Designing an antibody Fv against a Pseudomonas immunity protein

A tyrosine on one of the helices of this Pseudomonas immunity protein sits in the middle of the site, ringed by hydrophobic side chains from both chains of the starting antibody Fv. The structures and binding outcomes described here are all computed predictions, not measurements.

Target sequence: MSYLESVIINEPIADVLTAFIPRVPYQTIDYLYVQFKFEVIANGELIEVYKQLFKDGVFVKNEKGQPMKGPNWSVPDFVTLNKYRADTLDTPSNPV

Starting Fv: VH: EVQLVQSGPELKKPGASVKVSCKASGYTYTHYLFNWVRQAPGQGLEWMGWISSVEDDTTYADDFKGRFVFSLDTSVSTAYLQISSLKAEDTAVYYCERLGPPSNWGQGTLVTVSS VL: DIQVTQSPSSLSASVGDRVTITCITSTDPLSILNWYQQKPGKVPKLLISGASRLQPGVPSRFSGSGSGTDFTLTISSLQPEDVATYYCLQLYLDLLTFGQGTKVEIK

Folding the sequences together gives this model.
């Protein structure tokens, strides 16, 4: 199971979005949920959580309307705990 | 059941424009992500880009930046591909795809560009 | 810079043979690889998502493996209905890239 698949399946939606946006755009994360956890898309959960993250100050938009880290952004636990790091997955790399 | 139905074949002259439609039916969700894929006669598949209903997010593959424009009308569940300044090398079948369980492809739209 | 190299470009095998198709990418592990089948005259069909996740209704003789930059589609026992062109598709960030395709034929 790849790093992205493991994260999509196992982590809360808010943490996935927080960890990857803006480097991985929203539509890519949407596409990953369609492939690996379709109920998130079917129930409208992804877009609702994304909008809430803006309301919470985790993300803000720049002058061009693009998302960027906001004042309340913080790194999710699965990143700081190195939960899916190389020593525990099939294809080790240096994740961000 | 979910279906993607594309507009019919087009015969165009160089320099003209074409607009291909891709209508989703049987799908009750308002969130749409559509891929556009080109296949020239006898050739492989080329990803052209995608469009999402979220904030009009559109990505074009490098070879499709310029004359190719995606749009989406969520009120009628329809994605559009517009090609301007048509060239002979634009002759191809154009597919729309929406990934999901199961993956859905439109039937393809043949666009032929000849003088 | 995203390059997806698929090999072989074509192959011919007998019914019952094991067939292996390889897809090599030039990008890092923040990518997802899918496999598609296109039978002659038909629209493409997703077989495998995420390198190894078999799609519903796809026969169990199809399998996918690999990670990082090396990925393999295997048909354990080739059947006549498997005559098709097979494509890998790499997702990296917001870009999708098809391999050039592998045409599979029966001897």
């Amino acid at each position: 199971m790849s790093y992205l698949e493991s994260v999509i399946i196992n982590e809360p939606i808010a943490d996935v979005l927080t960890a990857f946006i803006p480097r991985v755009p929203y539509q890519t994360i949407d596409y990953l949920y369609v492939q690996f956890k379709f109920e998130v898309i079917a129930n409208g959960e992804l877009i609702e959580v994304y909008k809430q993250l803006f309301k919470d100050g985790v993300f803000v938009k720049n002058e061009k309307g693009q998302p960027m880290k906001g004042p309340n952004w913080s790194v999710p636990d699965f990143v700081t705990l190195n939960k899916y790091r190389a020593d525990t997955l099939d294809t080790p790399s240096n994740p961000v | 059941e979910v279906q993607l139905v594309q507009s019919g074949p087009e015969l165009k002259k160089p320099g003209a424009s074409v607009k291909v439609s891709c209508k989703a039916s049987g799908y009750t969700y308002t969130h749409y992500l559509f891929n556009w894929v080109r296949q020239a006669p006898g050739q492989g598949l080329e990803w052209m880009g995608w469009i999402s209903s979220v904030e009009d997010d559109t990505t074009y593959a490098d070879d499709f930046k310029g004359r190719f424009v995606f749009s989406l009308d969520t009120s009628v569940s329809t994605a559009y591909l517009q090609i301007s300044s048509l060239k002979a090398e634009d002759t191809a079948v154009y597919y729309c795809e929406r990934l999901g369980p199961p993956s859905n492809w439109g039937q393809g739209t043949l666009v032929t560009v000849s003088s | 810079d995203i390059q997806v190299t698929q090999s072989p470009s074509s192959l011919s095998a007998s019914v019952g043979d094991r067939v292996t198709i390889t897809c090599i990418t030039s990008t890092d592990p923040l990518s997802i690889l899918n496999w598609y089948q296109q039978k002659p005259g038909k629209v493409p069909k997703l077989l495998i998502s995420g390198a190894s996740r078999l799609q519903p209704g796809v026969p169990s003789r199809f399998s996918g493996s690999g990670s990082g930059t090396d990925f393999t589609l295997t048909i354990s026992s080739l059947q006549p209905e498997d005559v098709a062109t097979y494509y890998c598709l790499q997702l990296y960030l917001d870009l999708l890239t098809f391999g050039q395709g592998t045409k599979v034929e029966i001897k």

Numbering is sequential along each chain. Antibody residues are marked heavy or light, and all others belong to the target. The central tyrosine is Y31, enclosed by heavy L33, W50 and L99 and light L91 and L96. Each mutant is built on the current lead, initially the starting Fv.

The first mutant, heavy E55D and P101K with light L93I, is predicted to strengthen binding and becomes the current lead. In CDR-H2, heavy E55 only grazes the target, whereas the shorter aspartate hydrogen-bonds to Y50, forms a salt bridge with K61 and touches P67. Heavy K101 keeps the proline's contact with F38. Light I93 keeps the backbone hydrogen bond to T28 but lets go of R23 and V24. The better-placed carboxylate is the likeliest source of the gain.

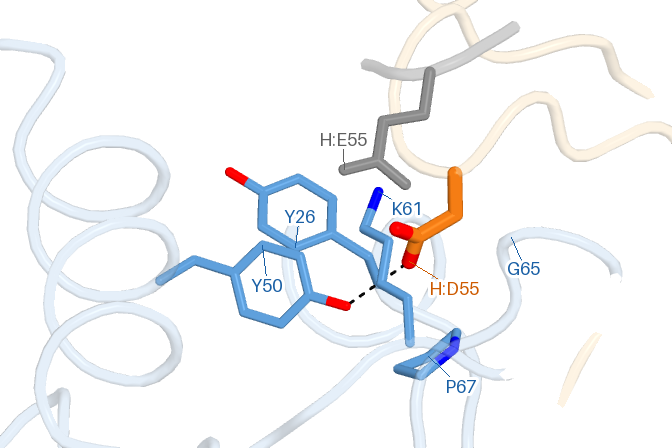
Heavy E55D near target Y50, K61 and P67, with the old side chain gray, the new one orange and target residues blue. Throughout, dashed lines are the polar contacts of just the one model drawn; the description keeps to bonds found in a majority of the models.

With heavy Y29W and light S31T, N34Y and L91F, the modelled interaction is greatly weakened. Heavy W29 trades F38 and I41 for A42, and light F91 keeps Y31 but loses T28. Light T31 and Y34 contribute little. The Fv sits differently and heavy H31 loses its hydrogen bond to D30, suggesting too much added bulk.

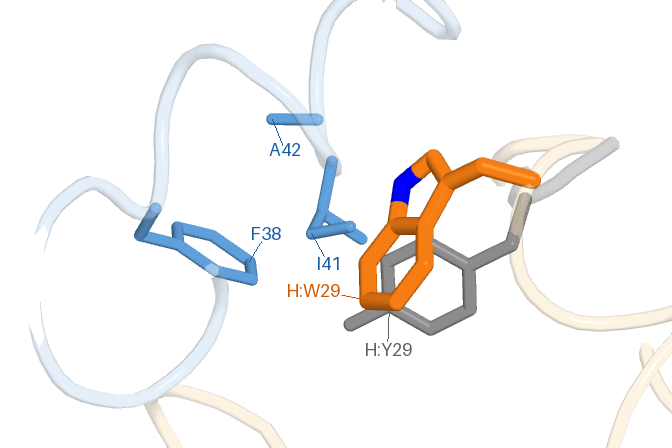
Heavy Y29W beside target F38, I41 and A42.

Between the current lead and a mutant carrying heavy R98Q and G100R with light S31D, the lead is by far the better predicted binder. The salt bridge to D30 passes from heavy 98 to heavy 100 within CDR-H3, while light D31 finds no partner. The Fv moves, and heavy W50 leaves T28. Keeping a charge pair apparently does not make up for the altered fit.

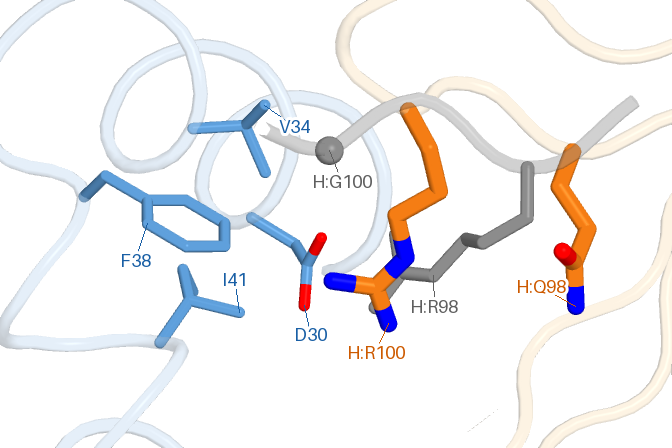
Heavy G100R and R98Q with target D30, V34 and F38.

Heavy V54Y with light L91I and D94V renders the Fv far less potent in the prediction. In the lead, heavy V54 nestles against Y26, I47 and Y50, light L91 against T28 and Y31, and light D94 against P25. The mutant cannot be placed reliably on the target, so crowding by the new tyrosine remains a guess.

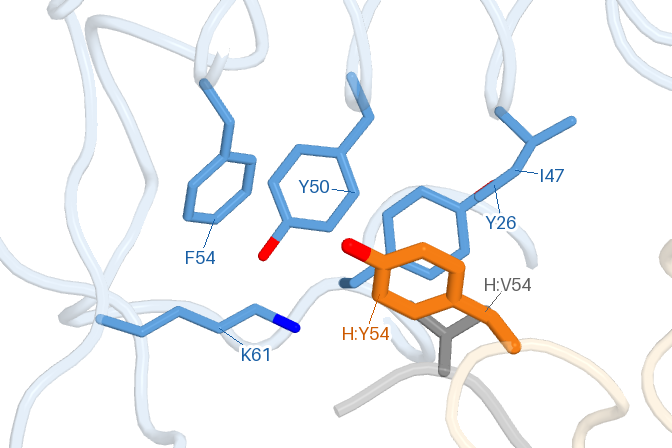
Heavy V54Y among target Y26, I47 and Y50.

For heavy W50Y and G100S with light D94S and L96E, the computed outlook is strongly negative. The tryptophan spans Q27, T28 and Y31, but the smaller tyrosine reaches only Q27. Light E96 exchanges contact with Y31 for a hydrogen bond to Q27, and both serines merely brush the target. The Fv repositions, plausibly because Y31 has lost hydrophobic cover from both chains.

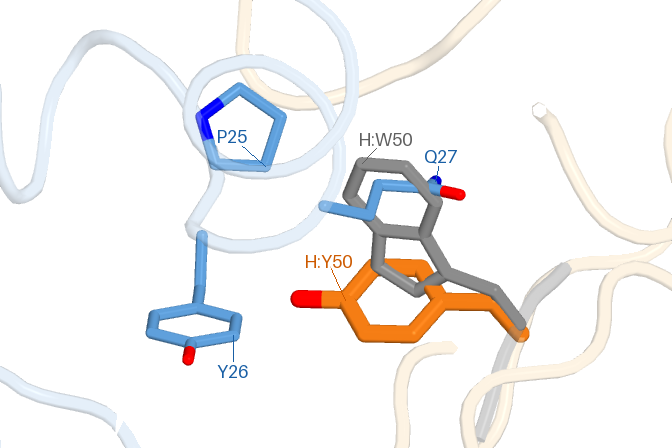
Heavy W50Y near target P25, Y26 and Q27, with the old binder laid onto the new pose.

Relative to the current lead, heavy D57Q alone makes the predicted interaction stronger, and it is carried forward. The CDR-H2 glutamine still lies against Q27 but lacks the aspartate's hydrogen bond. The contacts do not explain the gain, though a neutral amide may be cheaper to bury than a carboxylate.

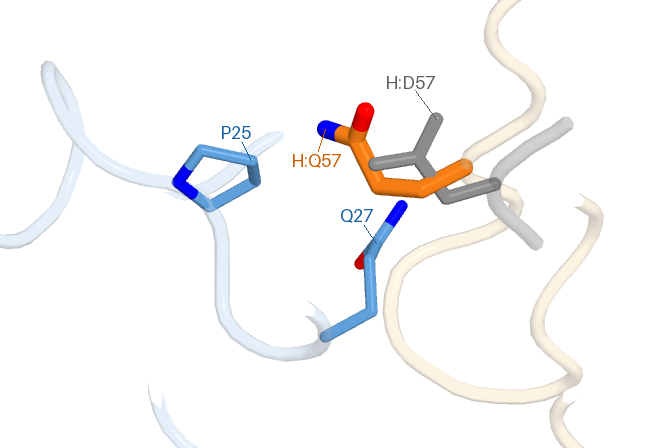
Heavy D57Q beside target P25 and Q27.

Heavy T30P and Y32R with light I32V are predicted to weaken binding. The CDR-H1 proline gives up the threonine's contact with I47, and heavy 32 engages nothing as either tyrosine or arginine. Light V32, a methyl group shorter, keeps L4 and F36 but misses L32. The salt bridge from heavy D55 to K61 also goes, with nothing gained in return.

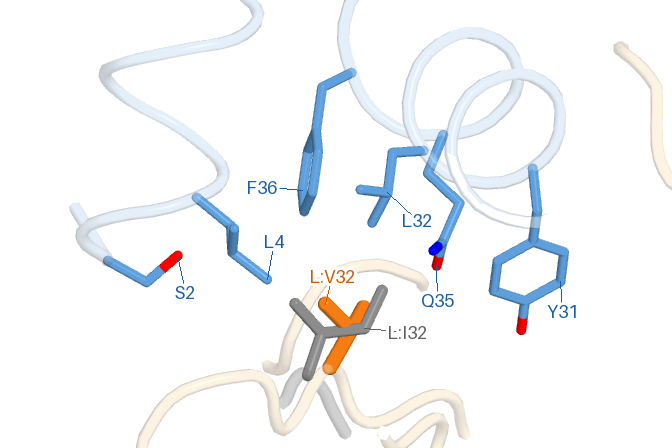
Light I32V with target L4, L32 and F36.

In the light L96T mutant, the modelled interaction is much weaker. This CDR-L3 leucine rests against Y31, and the small, polar threonine fails to reach it. The Fv shifts, and heavy W50 comes away from both T28 and Y31. Since this is a lone substitution, it is good evidence that the leucine helps seat the whole core.

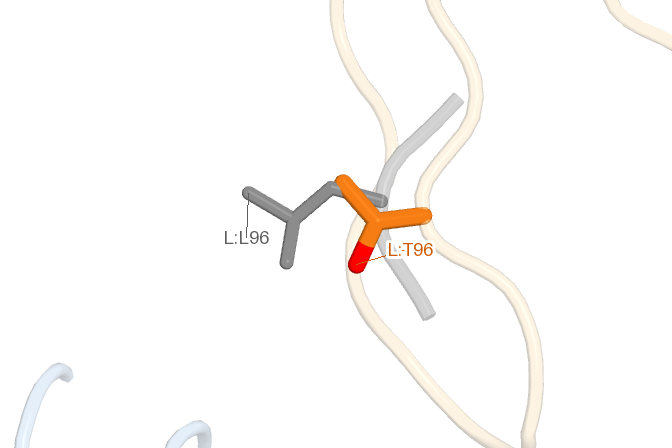
Light L96T, with the old binder laid onto the new pose and no target residue near enough to draw.

Set against heavy D55K with light S49H and R53N, the current lead is much the better predicted binder. Heavy K55 loses Y50, P67 and K61, as one might expect of a lysine facing another lysine. Light N53 forfeits the CDR-L2 salt bridge to E5 and most of the contact with F36. A new hydrogen bond from framework residue light H49 to the Q35 backbone seems poor compensation.

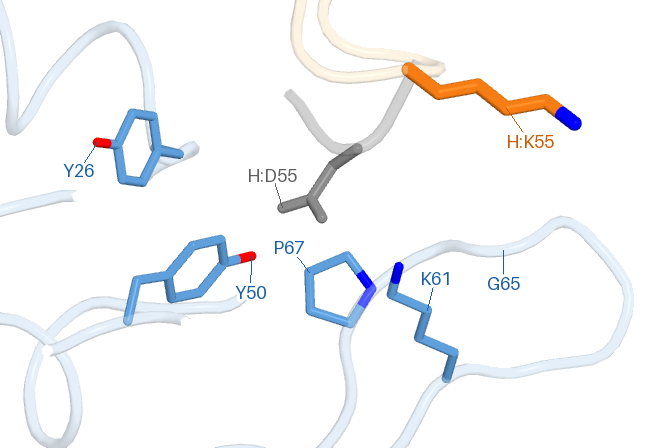
Heavy D55K near target Y50, K61 and P67.

Heavy L99I with light P29K and I32V leaves predicted potency about the same, and the lead stands. Heavy I99 holds Y31 and V34 but drops Q35, light K29 lies against Y3 where the proline touched D90, and light V32 again misses L32. These modest exchanges appear to cancel.

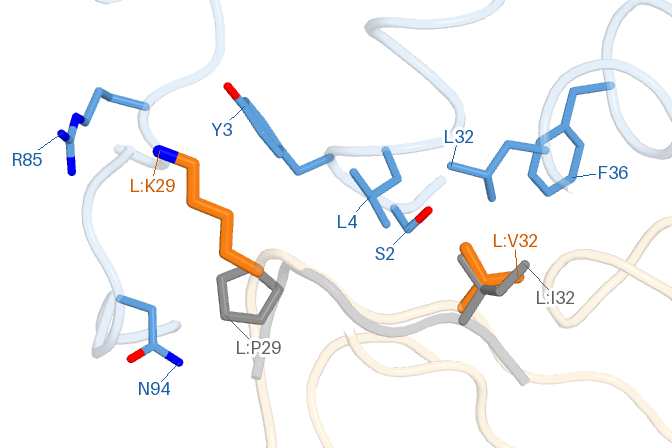
Light I32V and P29K with target Y3, L4, L32 and F36.

For heavy Y32R and L99I with light P29D and I32V, the computed outlook is positive, and this becomes the current lead. Heavy R32 now forms a salt bridge with D30, and light D29 forms another with R85. Heavy I99 behaves as before, while light V32 retains L4, L32 and F36. The only differences from the previous mutant are heavy R32 and aspartate instead of lysine at light 29, which points to the charge pairs. The arginine's reach seems to depend on context, since it found no partner alongside heavy T30P.

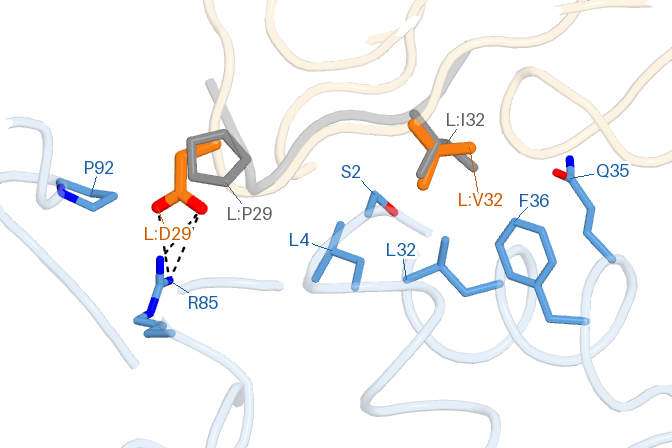
Light I32V and P29D with target L4, L32, F36 and R85.

Heavy Y29R and V54I with light G50R make the predicted interaction far weaker than the lead's. Heavy R29 abandons F38, while heavy I54 touches Y26 and I47 just as valine does. Light R50 gains a salt bridge to E5 and contact with F36, but light V32 loses L4 and L32, and light L30 loses R23. The new arginine may be displacing CDR-L1 from its hydrophobic patch.

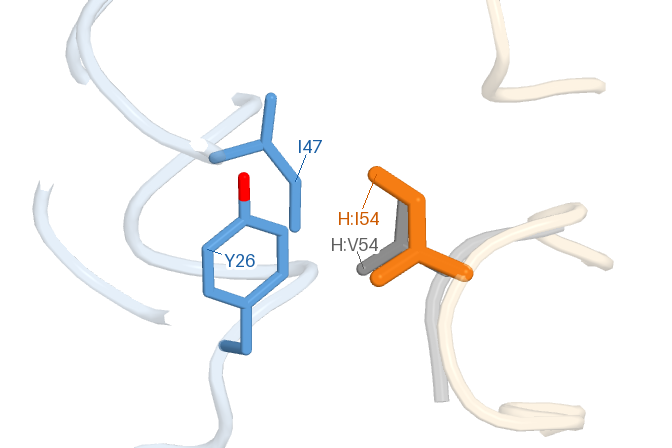
Heavy V54I against target Y26 and I47.

Heavy D55Q with light D29W, L91S and D94V is predicted to weaken binding sharply. Heavy Q55 loses the hydrogen bond to Y50, and light W29 swaps the R85 salt bridge for contact with R23 and P92. Light V94 keeps P25. Light S91 still touches Y31 but not T28 or L32, probably leaving a gap in the core, and light L30 slips off Y3 and R23.

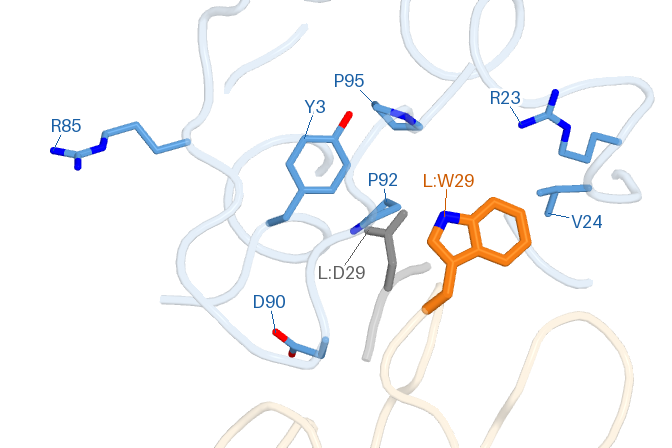
Light D29W near target R23, R85 and P92.

With heavy S52I and G100S and light Y92H, the modelled interaction is strengthened, and all three are carried forward. Heavy S52 only skims Q27, whereas isoleucine lays a hydrophobic surface against Y26. Heavy S100 and light H92 do little directly. Elsewhere, heavy K101 gains a hydrogen bond to the Q35 backbone and light D29 pairs with R23, although heavy Y29 leaves F38. The isoleucine is a plausible contributor, but is not tested alone.

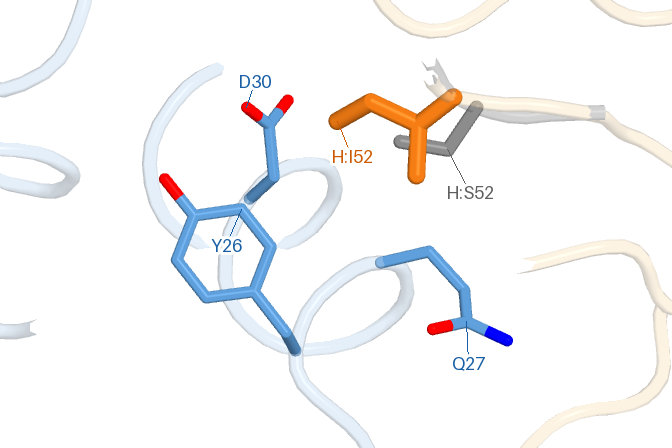
Heavy S52I beside target Y26, Q27 and D30.

Between the current lead and heavy R32F and D55F with light L30K, the predicted advantage goes to the lead. Heavy F32 loses the D30 salt bridge, though heavy H31 picks up a hydrogen bond there. Heavy F55 replaces the polar links to Y50 and K61 with nonpolar contact across Y26, I47 and Y50, apparently at the expense of heavy V54. Light K30 keeps Y3 and L4 but loses the like-charged R23.

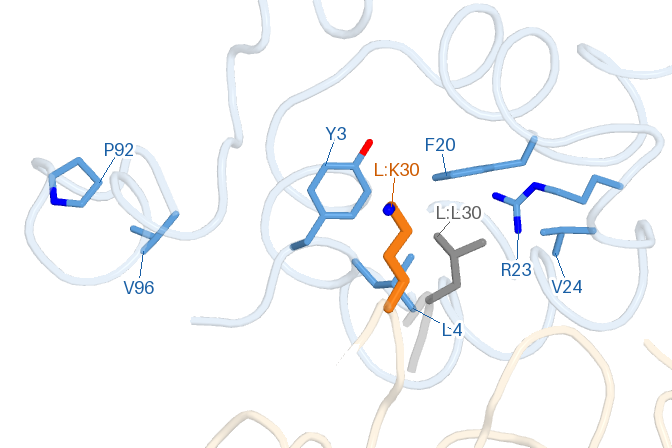
Light L30K with target Y3, L4 and R23.

Heavy L33Y and S100G with light D29I and I93L render the Fv far less potent by prediction. Heavy Y33 leaves Q27 and Y31 to hydrogen-bond with D30, and the heavy R32 salt bridge disappears, perhaps through competition. Light I29 cannot pair with R23. The two reversions change little locally, with light L93 keeping the backbone bond to T28, but heavy K101 loses its bond to Q35.

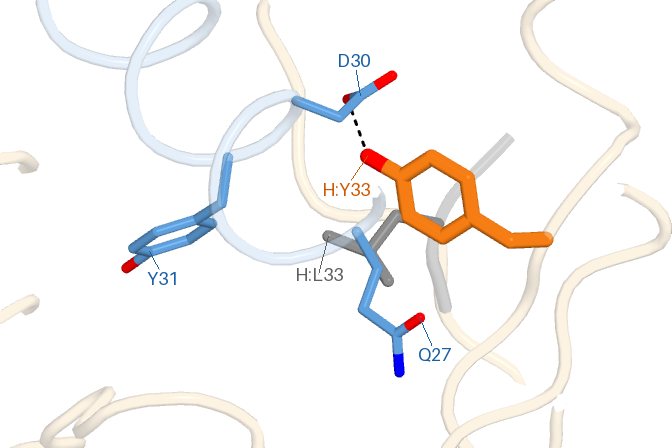
Heavy L33Y near target Q27, D30 and Y31.

For heavy L33F and D55L with light D28F, the computed outlook is neutral, so the lead is kept. Heavy F33 retains Q27 and Y31 and adds D30 without displacing the arginine, hinting that the tyrosine's hydroxyl mattered more than its ring. Heavy L55 trades polar bonds for contact with Y26, I47 and Y50, so aspartate is evidently not indispensable there. Light F28 hardly reaches D90 and T91.

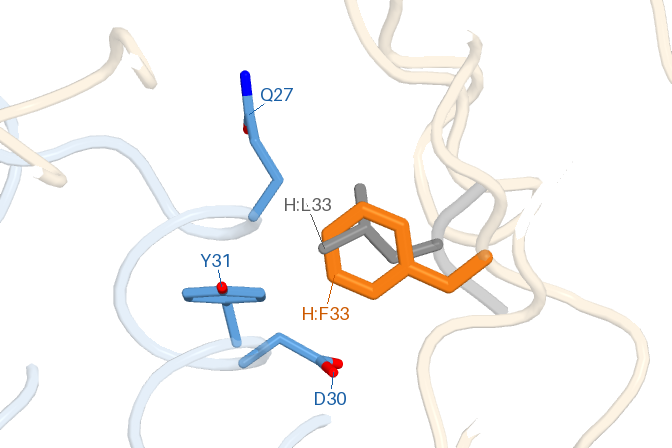
Heavy L33F near target Q27, D30 and Y31.

Relative to the current lead, heavy R32F and I52P with light L30A make the predicted interaction much weaker. The D30 salt bridge is again lost, heavy P52 touches Q27 instead of Y26, and light A30 keeps Y3 and L4 but falls short of R23. The proline may also reshape CDR-H2, since heavy V54 comes off Y50.

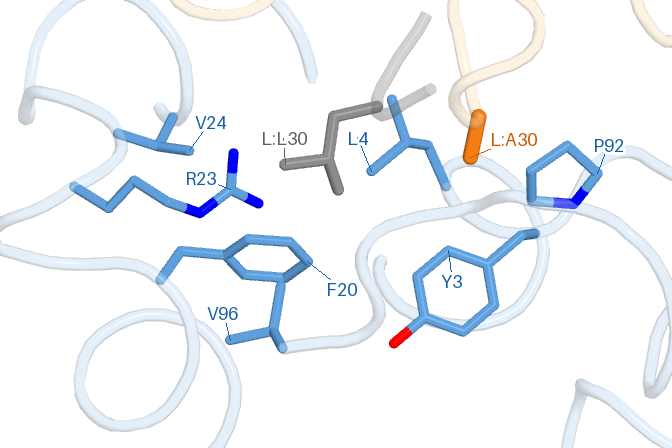
Light L30A with target Y3, L4 and R23.

The best design overall carries heavy Y32R, S52I, E55D, D57Q, L99I, G100S and P101K, with light P29D, I32V, Y92H and L93I. It is predicted to bind far better than the starting Fv, and its interface is modelled with confidence.

Final Fv: VH: EVQLVQSGPELKKPGASVKVSCKASGYTYTHRLFNWVRQAPGQGLEWMGWIISVDDQTTYADDFKGRFVFSLDTSVSTAYLQISSLKAEDTAVYYCERISKPSNWGQGTLVTVSS VL: DIQVTQSPSSLSASVGDRVTITCITSTDDLSVLNWYQQKPGKVPKLLISGASRLQPGVPSRFSGSGSGTDFTLTISSLQPEDVATYYCLQLHIDLLTFGQGTKVEIK

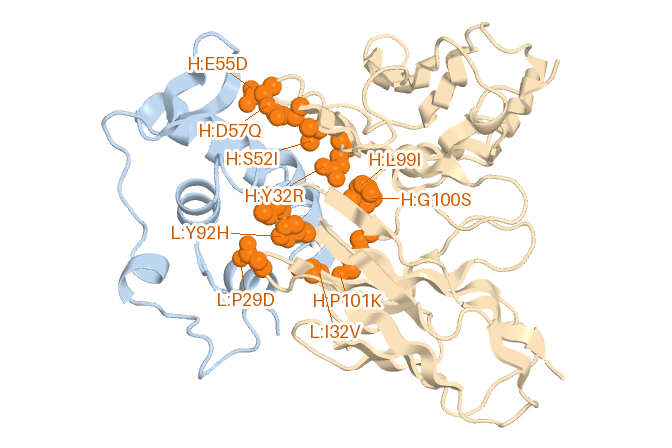
The final complex, with the target pale blue, the Fv pale orange and side chains that differ from the start as orange spheres.

The predictions favor, above all, a snug hydrophobic collar around target Y31: tryptophan at heavy 50, leucine at light 91 and 96, leucine or phenylalanine at heavy 33, and isoleucine or leucine at heavy 99. On either side they favor aliphatic residues, with heavy I52 and V54 against Y26, and light L30 and V32 on the surface formed by Y3, L4 and F36.

Around this core they favor complementary charges: heavy R32 for D30, light R53 for E5, light D29 for R23 or R85, and heavy D55 for K61 and Y50, though leucine can be accommodated there. Neutral glutamine is preferred to aspartate at heavy 57, beside Q27.

They disfavor small or polar residues in the collar, lysine facing K61, and extra bulk at light 91 or heavy 54. They also disfavor new polar bonds that come at the cost of existing packing. Only heavy D57Q and light L96T are tested singly, so the other preferences are inferred from combinations.